Engineer: The target is a bacterial ParE-like toxin domain-containing protein from a type II toxin-antitoxin system.

Target sequence: MRLLETAKFQRLRKRLKDRQEHDALKEAVLRILEDPSAGKKLKGEFKDLLSYRFQVRGRARRLIYKRDGDTITLLSFGPRQGVYK

Starting minibinder: MVEYTEADLAFINRAYEAARRQNGGSPEPKFVIVPRAAVEYLERLGFDLEGALREVSDDYLRIDLPFELERNLEFLADIGKGLQAMREAAAQ

Predicted complex (target, then binder):
């Protein structure tokens, strides 16, 4: 298995300000590594991407990733608005 | 784009576990002492250790772990630990 982070994902992760947000993202990543089909397949121009819902302090967040055989690429995360940009 | 193999992530986890042991099991270790080759490997994996290194001996370096570097190391280390646990469970 290989794990890739895009530059966007790295910037967003490194900007997290507290451990609770950091830990929630880490757990979401572990969940999709355990079960890559757990995310919801997206439609339209994003049809090769998956979106995994998780929460931080009861607020919804999305982890955007894709799978290519044995490779998982982490693309973005955050609130639903703007997470695809 | 940064790529990690399972072996890369396992190595990062071993480095972080060493940091916890050397800091009394702390959930927020402040430093780790590692062989020089380990520093070189971490730098190849994209860790920016400039300004955090101090020589301890000919063969060992101290890496200071300020908040940002500690969190970055922990993130990847815990993913590596989780992947190892998944492989061990599948082999049962």
């Amino acid at each position: 298995m290989r794990l890739l982070e895009t530059a966007k994902f790295q910037r967003l992760r490194k900007r997290l300000k507290d451990r609770q947000e950091h830990d929630a993202l880490k757990e979401a990543v572990l969940r999709i590594l355990e079960d890559p089909s757990a995310g919801k397949k997206l439609k339209g121009e994003f049809k090769d991407l998956l979106s995994y819902r998780f929460q931080v302090r009861g607020r919804a967040r999305r982890l955007i990733y894709k799978r290519d055989g044995d490779t998982i690429t982490l693309l973005s995360f955050g609130p639903r608005q703007g997470v695809y940009k | 784009m940064v790529e990690y193999t399972e072996a890369d992530l396992a190595f990062i986890n071993r480095a972080y576990e060493a940091a916890r042991r050397q800091n009394g099991g702390s959930p927020e270790p402040k430093f780790v002492i590692v062989p020089r080759a380990a520093v070189e490997y971490l730098e190849r994996l994209g860790f920016d250790l400039e300004g955090a290194l101090r020589e301890v001996s000919d063969d060992y370096l101290r890496i200071d772990l300020p908040f940002e570097l500690e969190r970055n190391l922990e993130f990847l280390a815990d993913i590596g630990k989780g992947l190892q646990a998944m492989r061990e469970a599948a082999a049962q």

Analyst: All structures and binding effects here are predicted by computation, not measured.

Engineer: What does glutamate 70 to glutamine do? In the binder's third helix, Glu70 forms a salt bridge with target Arg19.

Analyst: The substitution is computed to be favorable, and this candidate becomes the working design. Gln70 has no lasting target contact, so the bridge seems dispensable, but the contacts don't explain the gain.

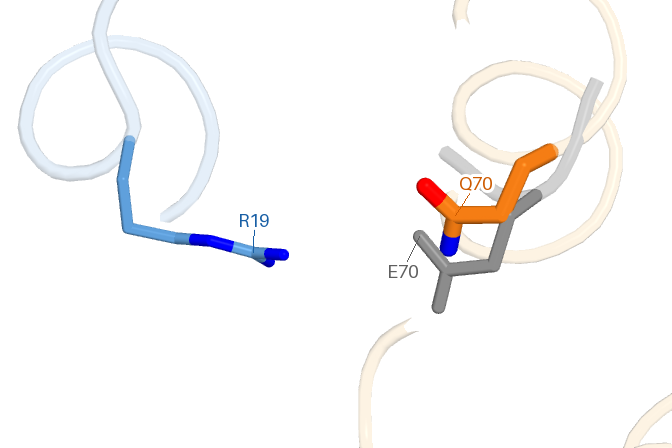
Glutamate 70 to glutamine near target Arg19, with the old side chain gray, the new one orange and target residues blue. Here and below, any dashes link polar atoms that lie close in one sampled model; only those that persist from model to model count as bonds in the text.

Engineer: In the same helix, what about phenylalanine 67 to aspartate with phenylalanine 75 to tyrosine? Phe67 rests against target Lys17, and Phe75 against target Arg13, His22, Leu25 and Lys26.

Analyst: Together they are computed to be neutral, so the working design stands. Asp67 loses its contact. Tyr75 keeps target Arg13 and Lys26 and hydrogen-bonds to target Glu5, while binder Tyr4 bonds to target Gln10. Another aromatic ring seems tolerable, though opposing effects could be canceling.

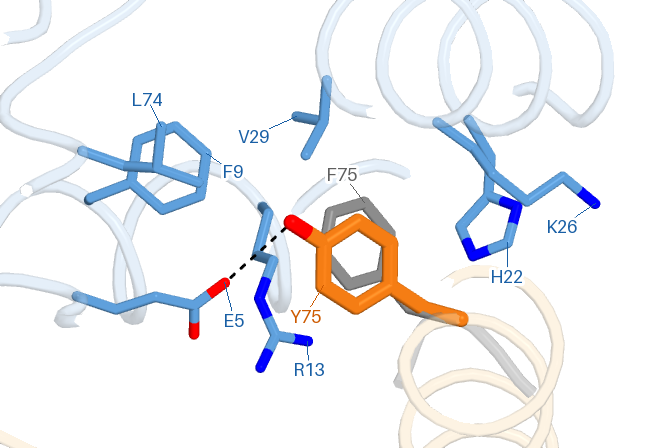
Phenylalanine 75 to tyrosine among target residues including Glu5, Arg13, His22 and Lys26.

Engineer: Binder Glu28, in a loop, pairs with target Arg19. How does glutamate 28 to leucine fare?

Analyst: It is computed to be unfavorable and is dropped. Leu28 makes no consistent contact, and binder Glu6 loses its hydrogen bond to target Met1. Removing an acid near target Arg19 probably matters more here than at position 70.

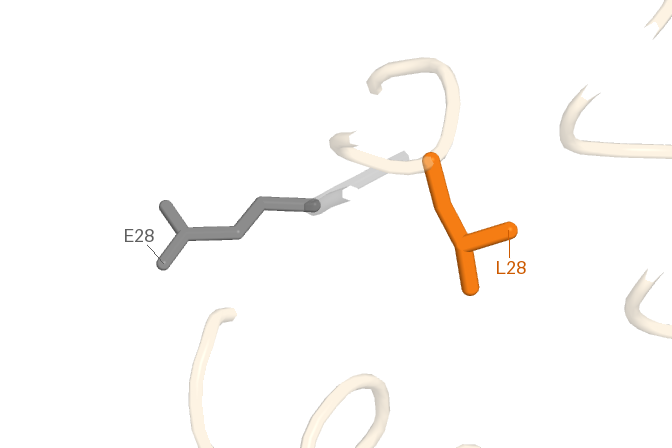
Glutamate 28 to leucine, with the old binder laid onto the new pose and no target residue close enough to draw.

Engineer: And valine 2 to threonine with tyrosine 41 to arginine? Val2, in the binder's first strand, pairs its backbone with target Glu5 and touches target Gln10. Tyr41, in the second helix, has no regular target contact.

Analyst: This pair is computed to be favorable, and both enter the working design. Thr2 keeps the backbone pairing and hydrogen-bonds to target Gln10, which suits its hydroxyl. Binder Met1 also reaches target Thr73, while Arg41 stays off the interface. This candidate alone can't assign the credit.

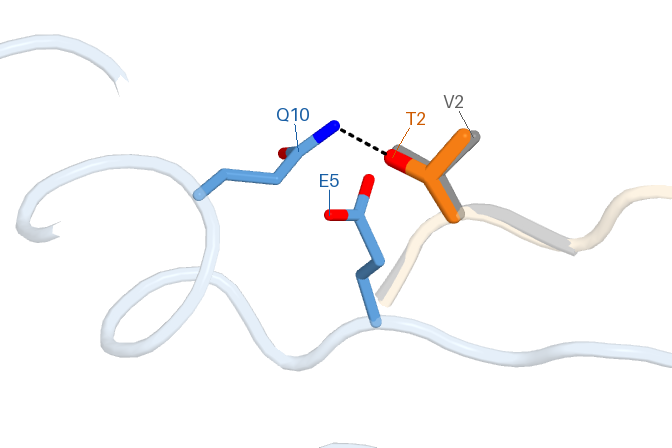
Valine 2 to threonine beside target Glu5 and Gln10.

Engineer: What happens with phenylalanine 75 to aspartate, replacing the ring against target Arg13, His22, Leu25 and Lys26?

Analyst: That is computed to be strongly unfavorable, so Phe75 stays. Asp75 forms a salt bridge with target Arg13 and a hydrogen bond with His22, but the broad packing disappears. Those polar links apparently can't replace a large nonpolar surface.

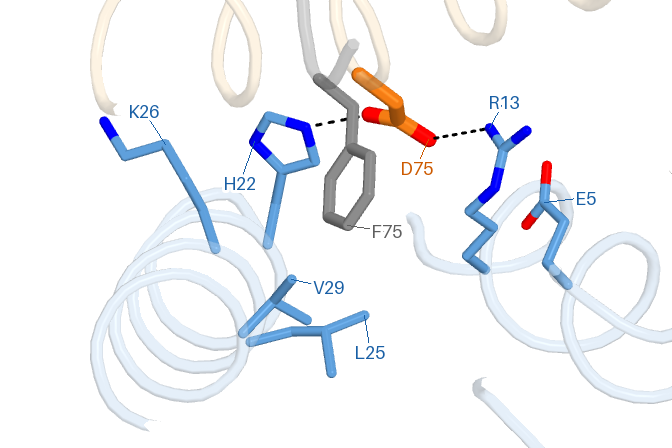
Aspartate replacing phenylalanine 75, with target Arg13, His22, Leu25 and Lys26.

Engineer: Consider glutamate 6 to glutamine with glutamate 28 to aspartate. Glu6, in the binder's first helix, touches target Met1 and hydrogen-bonds to its backbone; Glu28 bridges to target Arg19.

Analyst: The combination is computed to be unfavorable and isn't kept. Asp28 preserves the bridge, but Gln6 only grazes target Met1. That looser hold may be the cost, though the shorter acid could contribute.

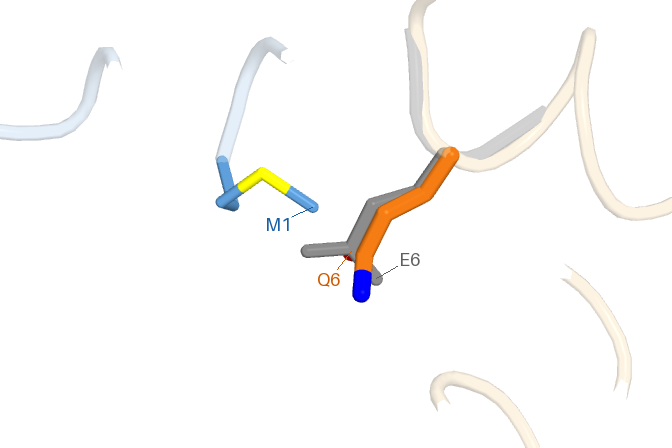
Glutamate 6 to glutamine next to target Met1.

Engineer: How about glutamate 3 to proline with phenylalanine 67 to arginine? Binder Glu3 lies along target Arg2 and Leu4, pairing with the arginine's charge, and Phe67 touches target Lys17.

Analyst: Computed to be unfavorable, this candidate is set aside. Pro3 retains the packing without the salt bridge, binder Thr2 loses its backbone bond to target Glu5, and Arg67 finds no partner. Proline may disturb the strand pairing, and arginine may be repelled by target Lys17, but neither is isolated.

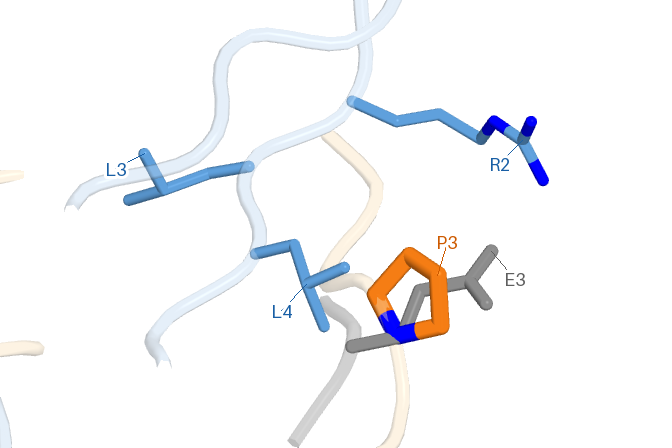
Glutamate 3 to proline along target Arg2, Leu3 and Leu4.

Engineer: What about glutamate 3 to aspartate, at that same contact with target Arg2 and Leu4?

Analyst: It is computed to be neutral, and Glu3 remains. Asp3 still bridges to target Arg2 and touches Leu4, so either acid seems adequate. Binder Glu6 loses its bond to target Met1, suggesting that bond isn't decisive alone.

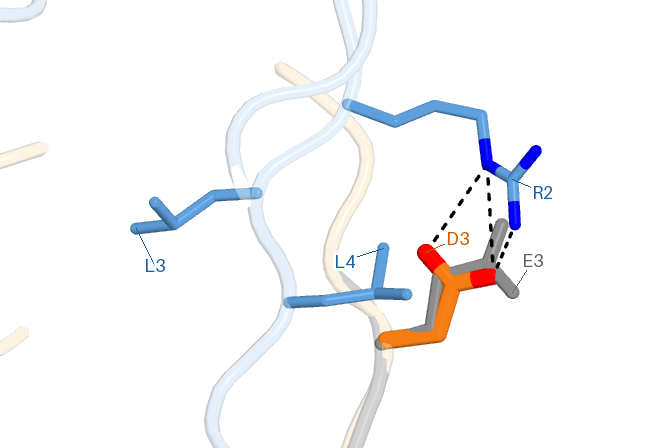
Glutamate 3 to aspartate beside target Arg2, Leu3 and Leu4.

Engineer: Binder Thr2 bonds to target Gln10 and the backbone of Glu5. What does reverting threonine 2 to valine show?

Analyst: The reversal is computed to make little difference, so Thr2 stays. Val2 keeps the backbone pairing without the Gln10 bond, and binder Leu9 slips off target Leu3. The earlier gain may therefore owe more to Arg41, for reasons the contacts don't reveal.

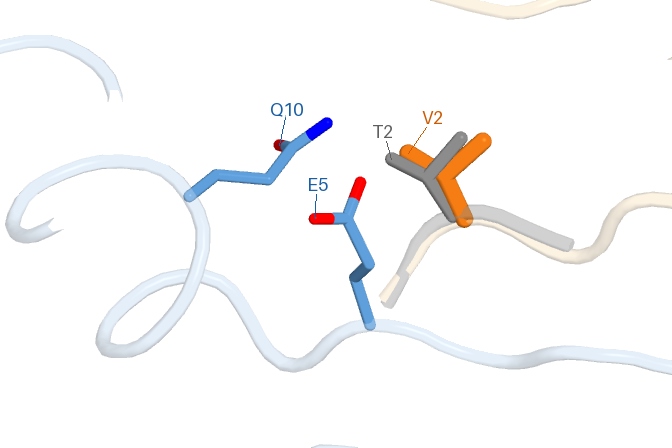
Threonine 2 to valine near target Glu5 and Gln10.

Engineer: Take methionine 1 to valine with glutamate 74 to serine. The binder's Met1 covers target Leu4, Thr6 and Thr73. Its Glu74, in the third helix, bridges to target Arg19, touches His22 and sits near the like-charged Asp23.

Analyst: These are computed to be unfavorable together, and neither is retained. Val1 reaches only target Leu4, and Ser74 loses contact. Reduced packing, the missing bridge or both probably outweigh any relief from repulsion.

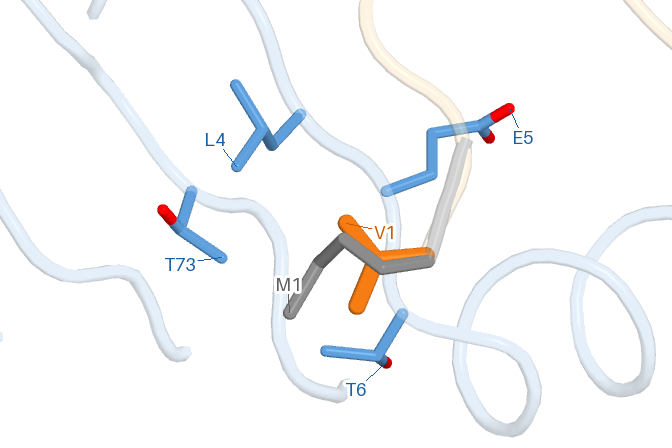
Methionine 1 to valine with target Leu4, Glu5, Thr6 and Thr73.

Engineer: And phenylalanine 75 to threonine, where the ring meets target Arg13, His22, Leu25 and Lys26?

Analyst: The effect is computed to be heavily unfavorable, leaving the working design unchanged. Thr75 offers just a hydrogen bond to target His22. Since threonine is uncharged, lost packing looks like the problem it shares with aspartate.

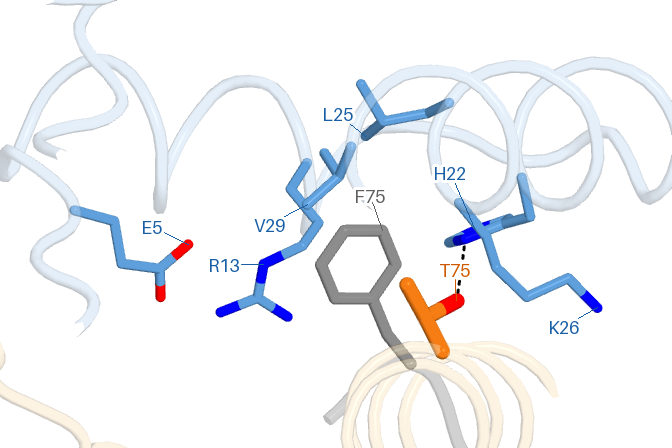
Threonine replacing phenylalanine 75, with target Arg13, His22, Leu25 and Lys26.

Engineer: What if glutamate 3 to aspartate comes with leucine 9 to serine? Glu3 contacts target Arg2 and Leu4; Leu9, in the binder's first helix, rests on target Leu3.

Analyst: By a wide margin, that is computed to be unfavorable, and it is discarded. Asp3 keeps its bridge, but Ser9 leaves target Leu3 and binder Glu6 releases target Met1. Asp3 alone is neutral, which points to Ser9, probably too small and polar to support this region.

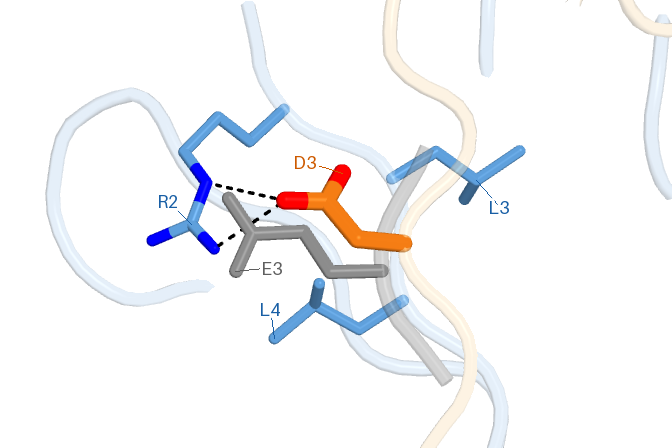
Glutamate 3 to aspartate opposite target Arg2, Leu3 and Leu4.

Engineer: How do leucine 9 to tryptophan and phenylalanine 67 to tyrosine fare? The existing residues touch target Leu3 and Lys17, respectively.

Analyst: They are computed to be unfavorable as a pair and aren't adopted. Trp9 still meets target Leu3. Tyr67 lies against target Lys17 and Asp18 and bonds to the backbone of Asp18 and Arg19. However, binder Glu6 loses target Met1. Tryptophan's bulk may displace its neighbors, though either substitution could be responsible.

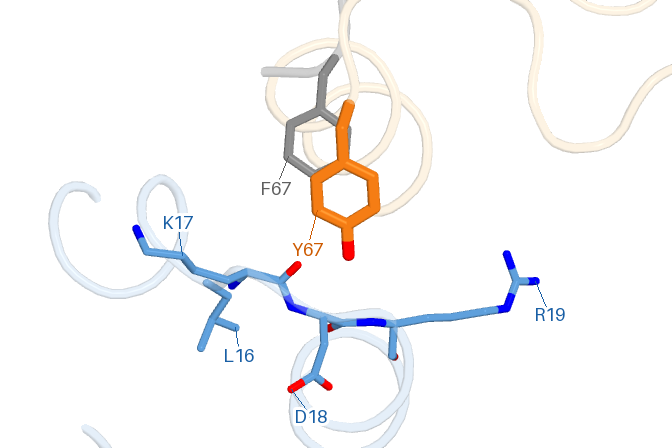
Phenylalanine 67 to tyrosine beside target Leu16, Lys17, Asp18 and Arg19.

Engineer: In the binder's third helix, Asp78 lies against target Lys26 and forms a salt bridge. What about aspartate 78 to tyrosine?

Analyst: The exchange is computed to be roughly neutral, so Asp78 is retained. Tyr78 contacts target Lys26 and Leu30 and hydrogen-bonds to Glu27. These additions plausibly offset the lost bridge and some lost packing by binder Phe75 and Met86.

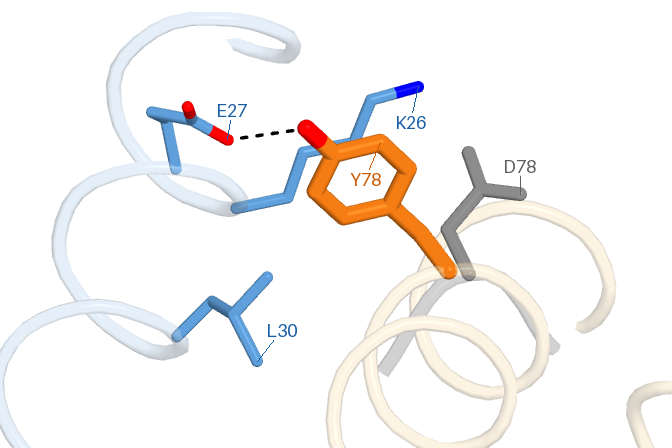
Aspartate 78 to tyrosine with target Lys26, Glu27 and Leu30.

Engineer: What does leucine 9 to histidine do, at the contact with target Leu3?

Analyst: Histidine is computed to be unfavorable, and Leu9 stays. His9 doesn't hold that contact, and binder Tyr4 loses both its backbone pairing with target Leu3 and its hold on Glu5. A polar ring here probably unsettles the adjoining strand.

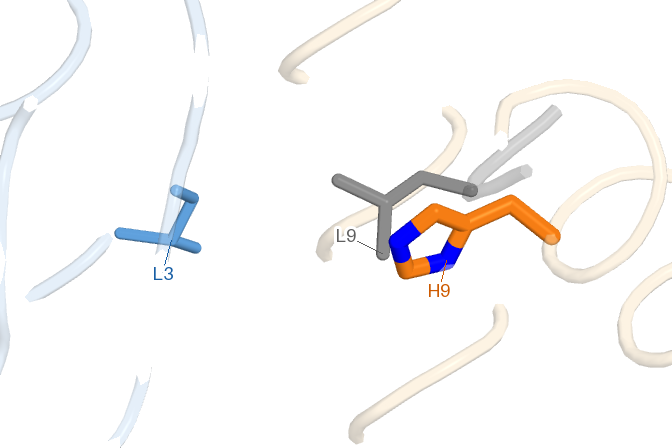
Leucine 9 to histidine near target Leu3.

Engineer: And glycine 82 to serine with arginine 87 to methionine? In the binder's third helix, Gly82 just brushes target Leu30, and Arg87 target Met1.

Analyst: This candidate is computed to be unfavorable and goes no further. Ser82 now sits against target Leu30, binder Met86 loses that leucine, and Met87 has no stable contact. A hydroxyl may suit this nonpolar spot poorly, but the two effects can't be separated.

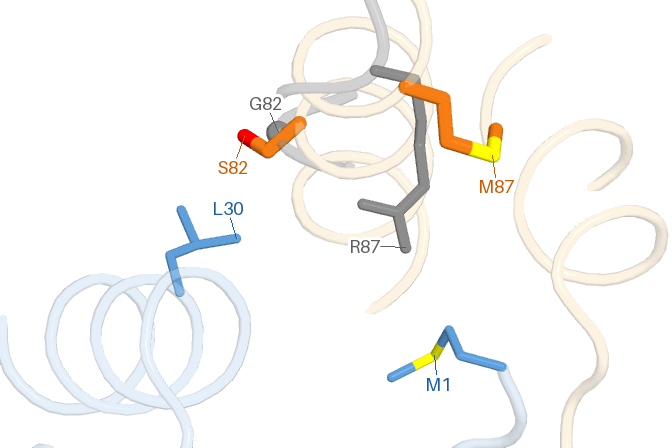
Glycine 82 to serine and arginine 87 to methionine, with target Met1 and Leu30.

Engineer: Binder Leu76, in that helix, only skims target Glu5 and Arg13. How does leucine 76 to glutamine turn out?

Analyst: It is computed to be markedly unfavorable, so the leucine remains. Gln76 still skims target Arg13, but binder Thr2 loses its bond to target Gln10, and binder Glu6 comes off target Met1. Direct contacts explain little; Leu76 may support the binder's own packing.

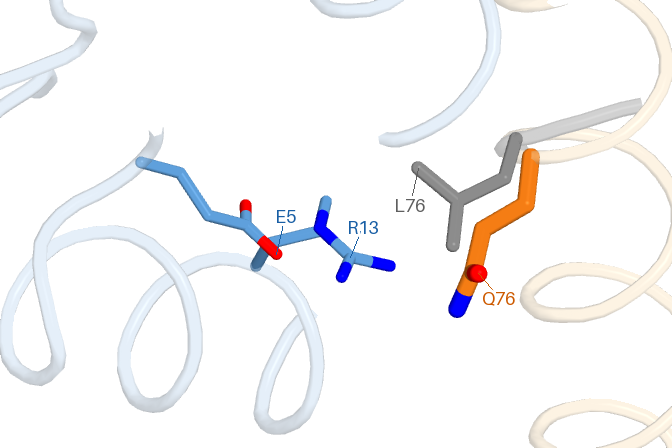
Leucine 76 to glutamine near target Glu5 and Arg13.

Engineer: What about phenylalanine 75 to glutamate, in the patch of target Arg13, His22, Leu25 and Lys26?

Analyst: Glutamate is computed to be strongly unfavorable and is rejected. It bridges to target Arg13 and touches His22, but misses Leu25 and Lys26. Despite the surrounding positive charges, this site seems to prefer an aromatic ring, which can cover the nonpolar stems of arginine and lysine.

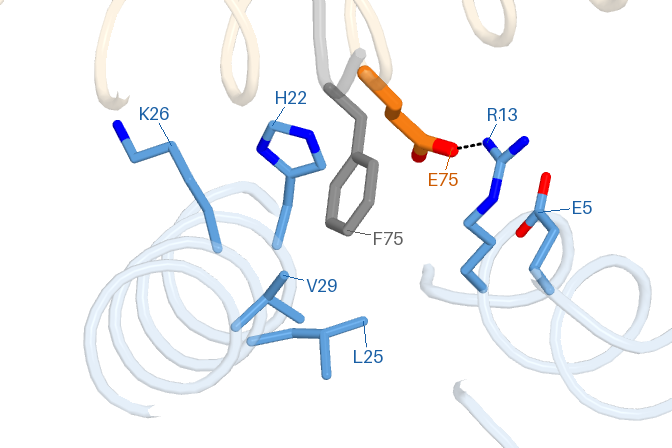
Glutamate replacing phenylalanine 75, with target Arg13, His22, Leu25 and Lys26.

Engineer: Binder Met86, late in the third helix, contacts target Leu30, Leu33 and Glu34. What does methionine 86 to phenylalanine do?

Analyst: The result is computed to be neutral, and Met86 is kept. Phe86 retains target Leu30 and Glu34 but not Leu33. Either large hydrophobic side chain seems to serve.

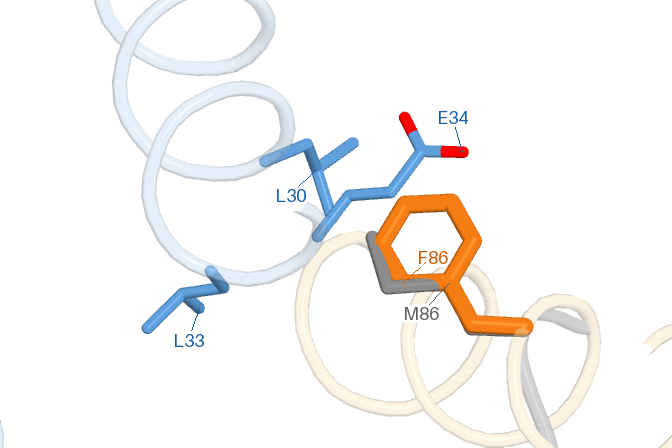
Methionine 86 to phenylalanine against target Leu30, Leu33 and Glu34.

Engineer: Which design is best overall, and what does this target want?

Analyst: The best carries glutamate 70 to glutamine, valine 2 to threonine and tyrosine 41 to arginine. It is computed to be far more favorable than the start, with a confidently predicted interface.

Final sequence: MTEYTEADLAFINRAYEAARRQNGGSPEPKFVIVPRAAVERLERLGFDLEGALREVSDDYLRIDLPFELQRNLEFLADIGKGLQAMREAAAQ

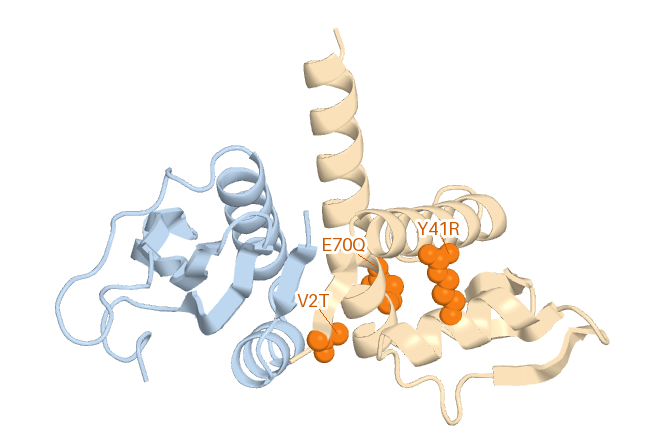
The final complex, with the target pale blue, the binder pale orange and side chains that differ from the start as orange spheres.

Analyst: The predictions favor a binder that pairs a short strand with the target's first strand and lays a helix across the target's helical face. Binder positions 2 and 4 make the backbone bonds to target Glu5 and Leu3. Position 2 accepts threonine or valine, and position 3 either acid, facing target Arg2. Leucine is the preferred choice at position 9, beside target Leu3.

On the helix, the clearest preference is an aromatic ring at binder position 75, supported by leucine at 76. Binder Ile79, Leu83 and Met86 cover the hydrophobic stretch around target Val29, Leu30 and Leu33, though only position 86 is varied. Binder position 78 takes aspartate or tyrosine. Around target Arg19, the predictions favor glutamate at binder position 28, and possibly 74, but glutamine at 70.

They argue against polar replacements at binder positions 9 and 76 and, less certainly, proline in the strand. They also argue against giving up the ring at position 75 for a small or acidic side chain, even one that gains a hydrogen bond or salt bridge.